# Reading an antibody interface on a DUF4359 domain protein, one swap at a time

The binder covers a mostly helical patch of its target, the DUF4359 domain-containing protein from Nostocales. The patch mixes greasy and aromatic side chains with amides and charged groups, so it asks for several kinds of chemistry at once. All of the structures and outcomes below come from computation; none has been tested at the bench.

Target: MFRISKQQTFSVIRFLLIDQVGKKMRIIHGGTWLLLAIPLWLTTEVINPRIVQAYTARVDLLMDSLPEESYDTLLRRAEAAARATTQRSFDQDILVTEVSVIISAQNRGSTAPILSLEVSRPQWRISPDPQIWTTYFKTARDLLLFGQ

The binder is an antibody Fv, with a heavy chain (HC) and a light chain (LC), each numbered sequentially from its first residue.

Starting design, the first parent: VH: DVQLQESGPSLVKPSQTLSLTCSVTGDTSDVIRWSWIRKFPGNRLEYMGYVSYDGSTNYNPSLKSRISITRDTSKNQYYLDLNSVTTEDTATYYCANNLFEYWGQGTLVTVSA VL: DIVLTQSPATLSVTPGNSVSLSCRASQSIVNLLHWYQQKSHESPRLLIKFATTLQSGIPSRFSGSGSGTDFTLSINSVETEDFGMYFCQQGVDGRYTFGGGTKLEIK

This is the structural model for those sequences.
Amino acid sequence: MFRISKQQTFSVIRFLLIDQVGKKMRIIHGGTWLLLAIPLWLTTEVINPRIVQAYTARVDLLMDSLPEESYDTLLRRAEAAARATTQRSFDQDILVTEVSVIISAQNRGSTAPILSLEVSRPQWRISPDPQIWTTYFKTARDLLLFGQ
Amino acid sequence: DVQLQESGPSLVKPSQTLSLTCSVTGDTSDVIRWSWIRKFPGNRLEYMGYVSYDGSTNYNPSLKSRISITRDTSKNQYYLDLNSVTTEDTATYYCANNLFEYWGQGTLVTVSA
Amino acid sequence: DIVLTQSPATLSVTPGNSVSLSCRASQSIVNLLHWYQQKSHESPRLLIKFATTLQSGIPSRFSGSGSGTDFTLSINSVETEDFGMYFCQQGVDGRYTFGGGTKLEIK
């Protein structure tokens, strides 16, 4: 069972021109007021472009240990999850240039990070092997009370 | 940390099978692949192959017809068998994890009539 | 297979001076290149992983640089314990290959 936390950062450019154009307008004579409204509407569309940026996909996963599962078996499951998450992050968004996955585990009421996978798209293309790109947290076995 | 120790014969006759054992101690929870590498006279290193935690293997194609790497997880031991050896197989043999972070001490194997 | 060409084959240096060792790949390996040291009568020791990352326990006088096809191992102020063989290694597609080595010797 996995719980997922995903962080994405986008940059947004603020509107500033609408505050200056929205001055008081009193239209007493009907037919001409429609022509004054069109320029304001068009100005809003032109001024507010979307910014598209390459970014790092950051994913936090939480895994529960299974009954009688060894720490080694938990790590093998976590590696499979990290591999799948990494591949999915690259496949779902071409703007993702790097993936950072942190997997934490929960066992006997304790929670600790067990591994992290960090990889760029070019690195993953030449070697989609989670063990190459994974850092293990050496203290996690003890913190999670395995072997006690 | 992880410690590795190679063991086996130091002398093997041509056409026989070279058989080596890698004994592993320490915490191996973050190691899923166990490799064999050899160093020839003249300081050339050659990756031979690995066996993974699930028993799958990856072999250097130059050795593929002659090599077998197996494991006994209950003993934390990993084995190299190299068939039909010649004098060109004389080398120092190392076991290592697949990240080659931990290496055994190496064992010199001489192939001589 | 990806060929790693190391140069020079032998490098003579006086302790205290700095040196650079070259490793060139026959095609791009991005940064999937590792550096090893092997002193006489010892097993190889990992120095640098992923072209630039210093392995824990390795002195900071060692550094790595490069990406793609051209890689450099630098030793700032060589010490007498640094003499020996240096190898680069790549692992693209599980087809691991080593360079031919550079012997670092006392001048």

In the starting model, the heavy chain reaches the target's Arg76, Asp129 and Gln131. HC Arg33 forms a salt bridge with Asp129, and HC Tyr53 rests against Arg76. The light chain covers Pro122, Gln123, Ile126, Ile132 and Trp133, mainly through LC Val30, Asn31, Leu32 and Phe50. Each step below makes one swap, or a few together, in the current parent.

## Step 1: HC Tyr53Arg

This step places HC Tyr53Arg in the second heavy-chain loop, CDR-H2. The variant is predicted to associate with the target less readily than the parent, so the parent stays. The original tyrosine lies against the target's Arg76. The new arginine gains a salt bridge with the target's Asp72, and LC Asn31 now packs against Gln123, but the arginine also sits near Arg76, which carries the same charge. That repulsion probably offsets the gains.

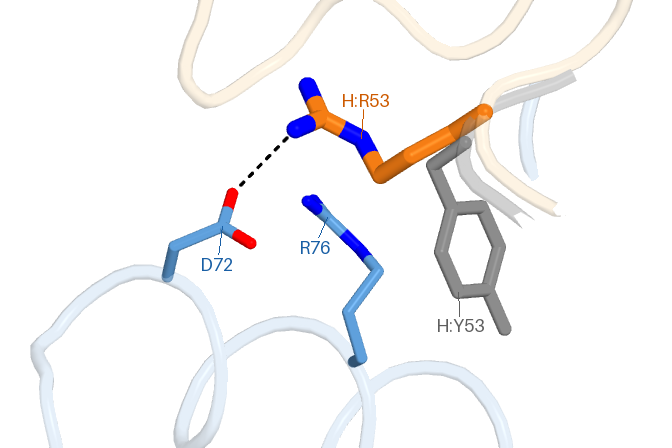
Close-up of HC Tyr53Arg near the target's Asp72 and Arg76, with the old side chain gray, the new one orange and the target's residues blue. Each close-up shows one of several predicted models, with close polar atoms joined by dashes; the text counts only contacts that most of the models share.

## Step 2: HC Arg33Thr

Here the swap is HC Arg33Thr, in CDR-H1. When it is introduced, the complex is predicted to be much weaker, and the parent is kept. Arg33 makes a salt bridge with the target's Asp129. Threonine is short and uncharged, so it cannot replace that bond, which likely accounts for much of the loss. The model settles on no reliable pose for the variant, so its new contacts cannot be read.

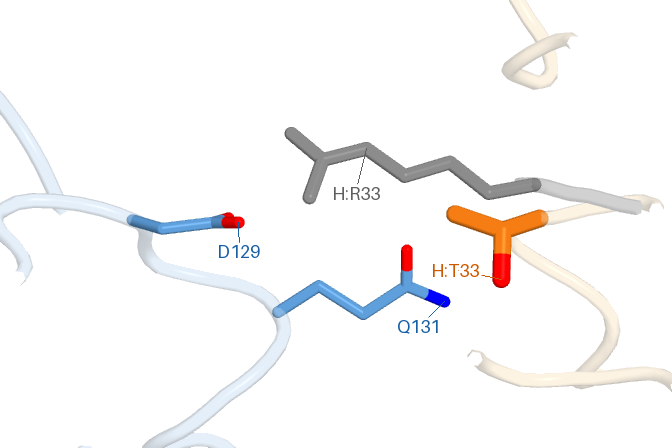
Close-up of HC Arg33Thr, laid onto the earlier design's pose, beside the target's Asp129 and Gln131.

## Step 3: LC Asn31Gln

The binder is altered by LC Asn31Gln, in CDR-L1. Its computed grip on the target is loosened, so the swap is dropped. Asn31 hydrogen-bonds to the target's Gln123. Glutamine carries the same amide on a longer side chain, and the extra length may fit less well here. That is tentative, because the variant's pose is too uncertain to show what replaces the bond.

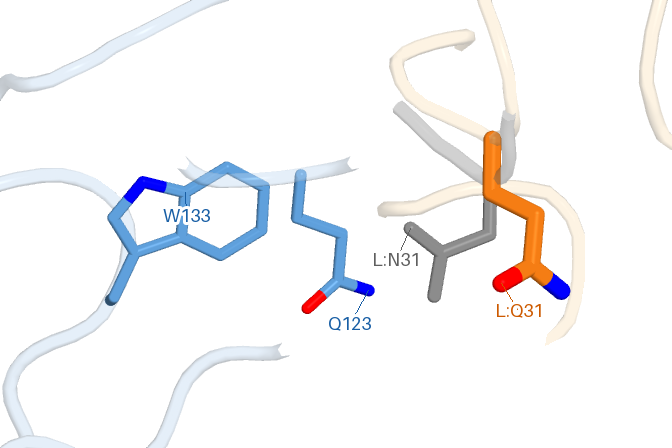
Close-up of LC Asn31Gln with the target's Gln123 and Trp133.

## Step 4: HC Ile32His/Arg33Gln with LC Leu32Tyr

Three CDR-1 swaps arrive together: HC Ile32His/Arg33Gln and LC Leu32Tyr. The variant's affinity for the target is estimated to be far lower than the parent's, and the parent remains. In the parent, HC Ile32 packs against the target's Arg76 and Gln131, HC Arg33 pairs with Asp129, and LC Leu32 covers Ile126. The variant has no dependable pose. Glutamine has no charge to offer Asp129, which may contribute, as in step 2, but the three effects cannot be separated.

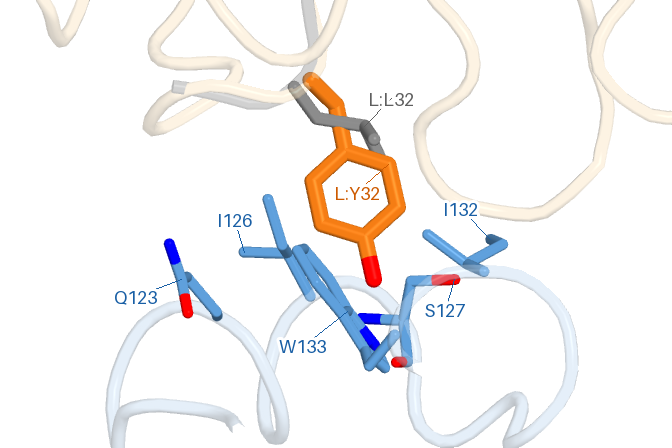
Close-up of LC Leu32Tyr, laid onto the earlier design's pose, with the target's Gln123, Ile126, Ser127, Ile132 and Trp133.

## Step 5: HC Asp27Tyr

This step makes HC Asp27Tyr, at the start of CDR-H1. The variant is predicted to associate with the target more readily than the parent, and it becomes the new parent. Asp27 makes only slight contact with the target's Arg141, and Tyr27 makes no lasting contact at all. The visible gains are nearby: HC Ser29 hydrogen-bonds to the target's Asp72, and HC Arg33 now also packs against Gln131. The improvement may come through these neighbors, though the contacts do not show how the tyrosine would bring it about.

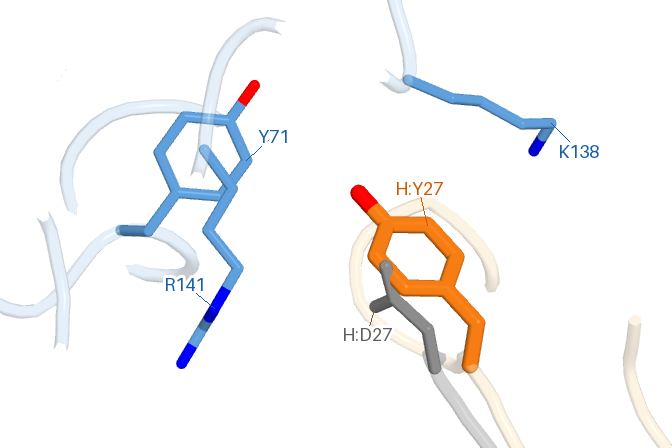
Close-up of HC Asp27Tyr with the target's Tyr71, Lys138 and Arg141.

## Step 6: HC Tyr53Asp with LC Asn31Ser/Leu32Ile

Now HC Tyr53Asp joins LC Asn31Ser/Leu32Ile. With all three introduced, the complex is predicted to be much weaker, so the step 5 design stays as parent. The swaps replace the tyrosine that packs on the target's Arg76, the asparagine that bonds to Gln123 and the leucine that covers Ile126. Aspartate lacks tyrosine's aromatic ring, a plausible part of the loss. No trustworthy pose emerges, and the swaps' shares cannot be told apart.

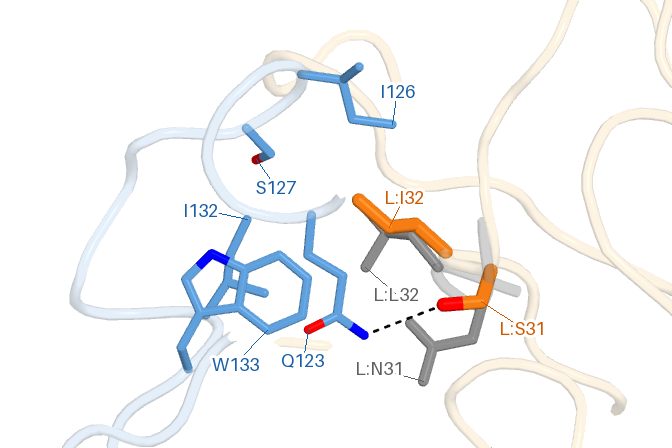
Close-up of LC Asn31Ser/Leu32Ile with the target's Gln123, Ile126, Ser127, Ile132 and Trp133.

## Step 7: LC Asn31Asp

The binder is altered by LC Asn31Asp, at the CDR-L1 position seen in step 3. Its grip on the target is predicted to tighten, and the swap is carried forward. Asparagine's hydrogen bond to the target's Gln123 survives, and the aspartate also packs against that residue. Aspartate is nearly the same size as asparagine, which probably helps it keep the contact. The contacts do not show what its negative charge adds.

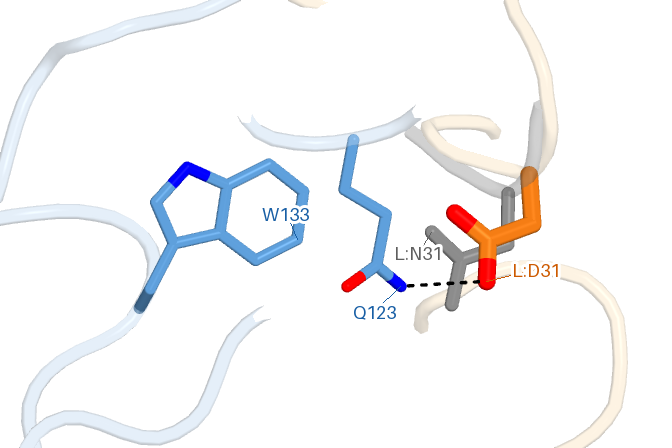
Close-up of LC Asn31Asp with the target's Gln123 and Trp133.

## Step 8: LC Leu32Val/Gln55Met/Gly91Leu

Three light-chain swaps, LC Leu32Val/Gln55Met/Gly91Leu, fall in CDR-L1, CDR-L2 and CDR-L3. The variant's affinity is estimated to be lower than the parent's, so none is kept. Leu32 packs on the target's Ile132, whereas Val32 packs on Trp133. Position 55 has no steady contact before or after. Gly91 lightly touches Ser127 and Ile132, while Leu91 makes a hydrogen bond to Ser127 through its own backbone. These changes do not explain the decline or single out a culprit.

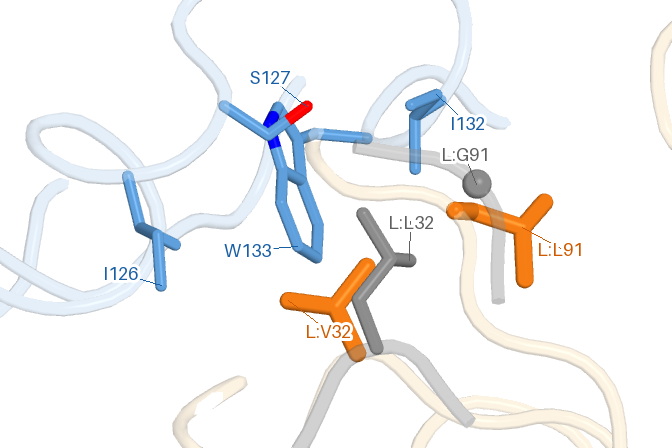
Close-up of LC Leu32Val/Gly91Leu with the target's Ile126, Ser127, Ile132 and Trp133.

## Step 9: HC Tyr27Asp/Trp34Ser with LC Gly91Leu

This step combines HC Tyr27Asp/Trp34Ser with LC Gly91Leu; the first swap restores the starting residue at HC 27. The variant is predicted to associate with the target more readily than the parent, and all three changes enter the new parent. Asp27 lightly touches the target's Lys138, position 34 has no steady contact either way, and Leu91 makes the same slight contacts with Ser127 and Ile132 as glycine did. Elsewhere, LC Leu32 gains packing on Trp133, while HC Asp30 loses its packing on Tyr136. The contacts leave the gain largely unexplained, and no single swap can claim it.

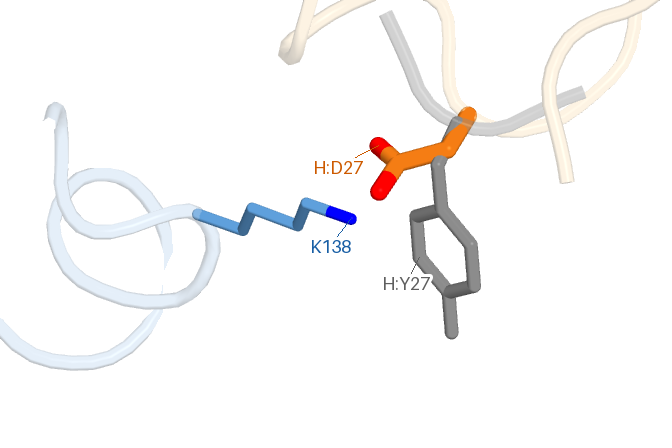
Close-up of HC Tyr27Asp with the target's Lys138.

## Step 10: HC Asp54Trp

The swap is HC Asp54Trp, in CDR-H2. Introducing it gives a complex predicted to be much weaker, and the parent holds. Asp54 packs against the target's Arg76 but lies near Glu79, which shares its negative charge. Tryptophan packs on both, yet HC Ser52 loses its hydrogen bond to Gln131, and HC Tyr53 loses both its packing on Leu75 and its hydrogen bond to that residue's backbone. The large side chain probably disturbs its neighbors more than its own packing repays.

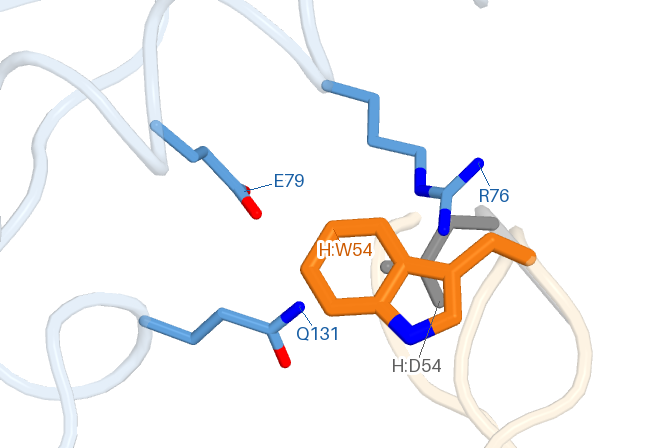
Close-up of HC Asp54Trp with the target's Arg76, Glu79 and Gln131.

## Step 11: HC Asp27Trp/Arg33His with LC Phe50Val

The binder is altered by HC Asp27Trp/Arg33His and LC Phe50Val. Its predicted grip on the target is greatly loosened, so the parent is unchanged. By now HC Arg33 not only pairs with the target's Asp129 but also hydrogen-bonds to and packs on Gln131. LC Phe50 packs on Ile132 and Trp133, while HC Asp27 only grazes Lys138. Histidine is shorter and usually uncharged, and valine is smaller than phenylalanine, so either could cost contact. The variant's pose is unreliable, and the blame stays shared.

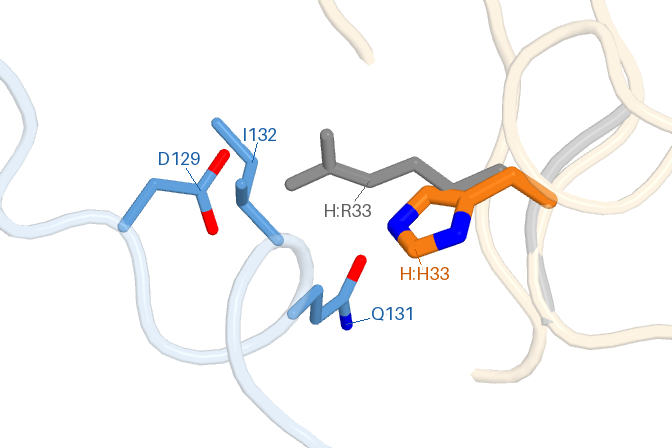
Close-up of HC Arg33His, laid onto the earlier design's pose, with the target's Asp129, Gln131 and Ile132.

## Step 12: HC Tyr50His/Ser52Asp/Leu99Tyr

Three heavy-chain swaps, HC Tyr50His/Ser52Asp/Leu99Tyr, span CDR-H2 and CDR-H3. The variant's affinity is estimated to be far lower than the parent's, and the parent stays. Tyr99 looks good locally: it keeps leucine's packing on the target's Ile132, adds packing on Gln131 and hydrogen-bonds to Asp129. HC Ile32 also gains packing on Arg76, and LC Leu91 on Ile132. Against this, His50 loses a slight contact with Asp129, Ser52's hydrogen bond to Gln131 fades to a light touch, HC Arg33 loses its hydrogen bond to and packing on Gln131, and HC Tyr53 loses its bond to Leu75's backbone. The lost polar contacts may outweigh the gains, but no one swap can be blamed.

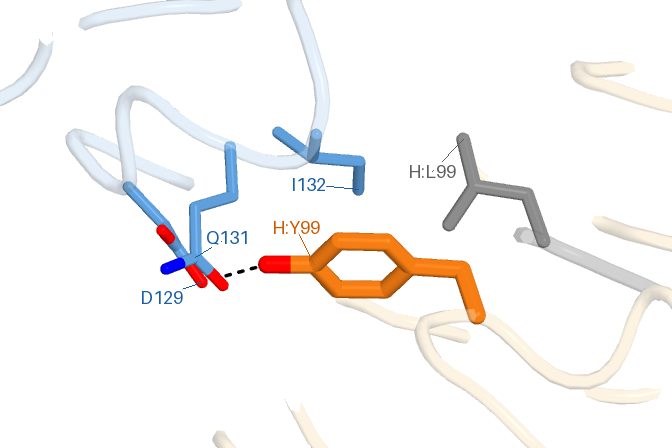
Close-up of HC Leu99Tyr with the target's Asp129, Gln131 and Ile132.

## Step 13: LC Leu32Val

LC Leu32Val, part of step 8, now appears alone. The variant is predicted to associate with the target about as readily as the parent, which is retained. Leu32 packs on the target's Gln123, Ile126 and Trp133; Val32 keeps only Trp133. Valine is smaller but still greasy, which may be enough at this spot.

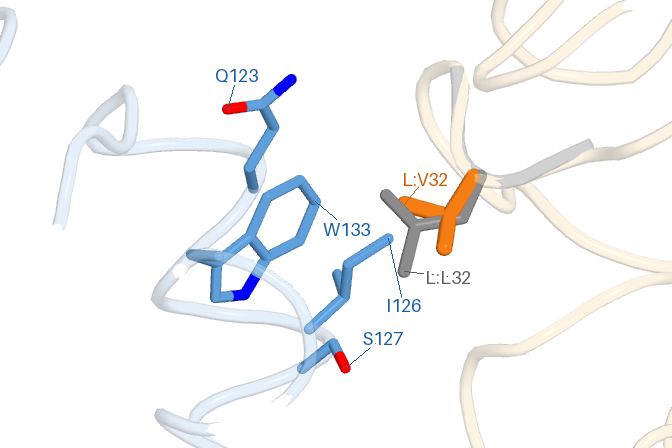
Close-up of LC Leu32Val with the target's Gln123, Ile126, Ser127 and Trp133.

## Step 14: LC Gln55Met

LC Gln55Met, also seen in step 8, is tried by itself in CDR-L2. With it, the complex is predicted to be essentially no different, and the parent is not replaced. Neither side chain makes steady contact with the target, so a neutral result is unsurprising.

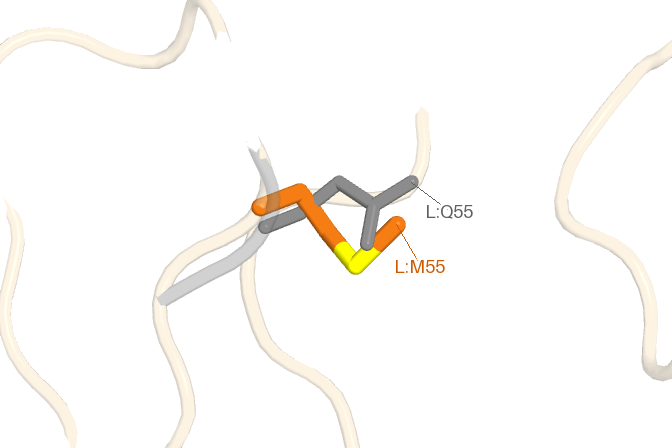
Close-up of LC Gln55Met, with no target residue close enough to be drawn.

## What this target wants from a binder

The best design overall is the parent set in step 9. It differs from the start by HC Trp34Ser and LC Asn31Asp/Gly91Leu, and its predicted affinity is far higher.

Final design: VH: DVQLQESGPSLVKPSQTLSLTCSVTGDTSDVIRSSWIRKFPGNRLEYMGYVSYDGSTNYNPSLKSRISITRDTSKNQYYLDLNSVTTEDTATYYCANNLFEYWGQGTLVTVSA VL: DIVLTQSPATLSVTPGNSVSLSCRASQSIVDLLHWYQQKSHESPRLLIKFATTLQSGIPSRFSGSGSGTDFTLSINSVETEDFGMYFCQQLVDGRYTFGGGTKLEIK

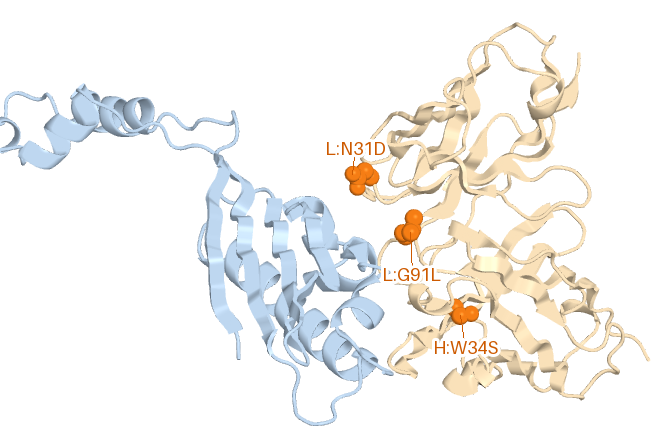
The whole final complex, with the target pale blue, the binder pale orange and the side chains that differ from the start shown as orange spheres.

The predictions favor a long, positively charged side chain at HC 33, where arginine meets the target's Asp129 and Gln131. Threonine alone fares much worse there, and glutamine and histidine appear only in combinations that also do. At HC 53 they favor tyrosine, which in the final model reaches Asp72, Leu75, Arg76 and Glu79. Arginine is worse there, and aspartate appears only in a much weaker combination. Next door, HC 54 is a poor place for tryptophan. HC Ser52, through its hydrogen bond to Gln131, also looks worth keeping, though it was changed only alongside others.

On the light chain, position 31 favors a short, polar side chain facing Gln123: aspartate is better than asparagine, and the longer glutamine is worse. Position 32 accepts leucine or valine against the greasy surface around Ile126 and Trp133; tyrosine and isoleucine were tried only in weaker combinations, so they remain unjudged. LC Phe50 offers aromatic packing on Ile132 and Trp133, but its own importance was never isolated.

Other positions teach less. HC 27 gives no consistent preference, LC 55 seems indifferent to methionine, and the benefit of HC Ser34 and LC Leu91 cannot be divided between them. The clearest things to avoid are losing the charge at HC 33, placing a positive charge beside Arg76 from HC 53, and forcing bulk into HC 54.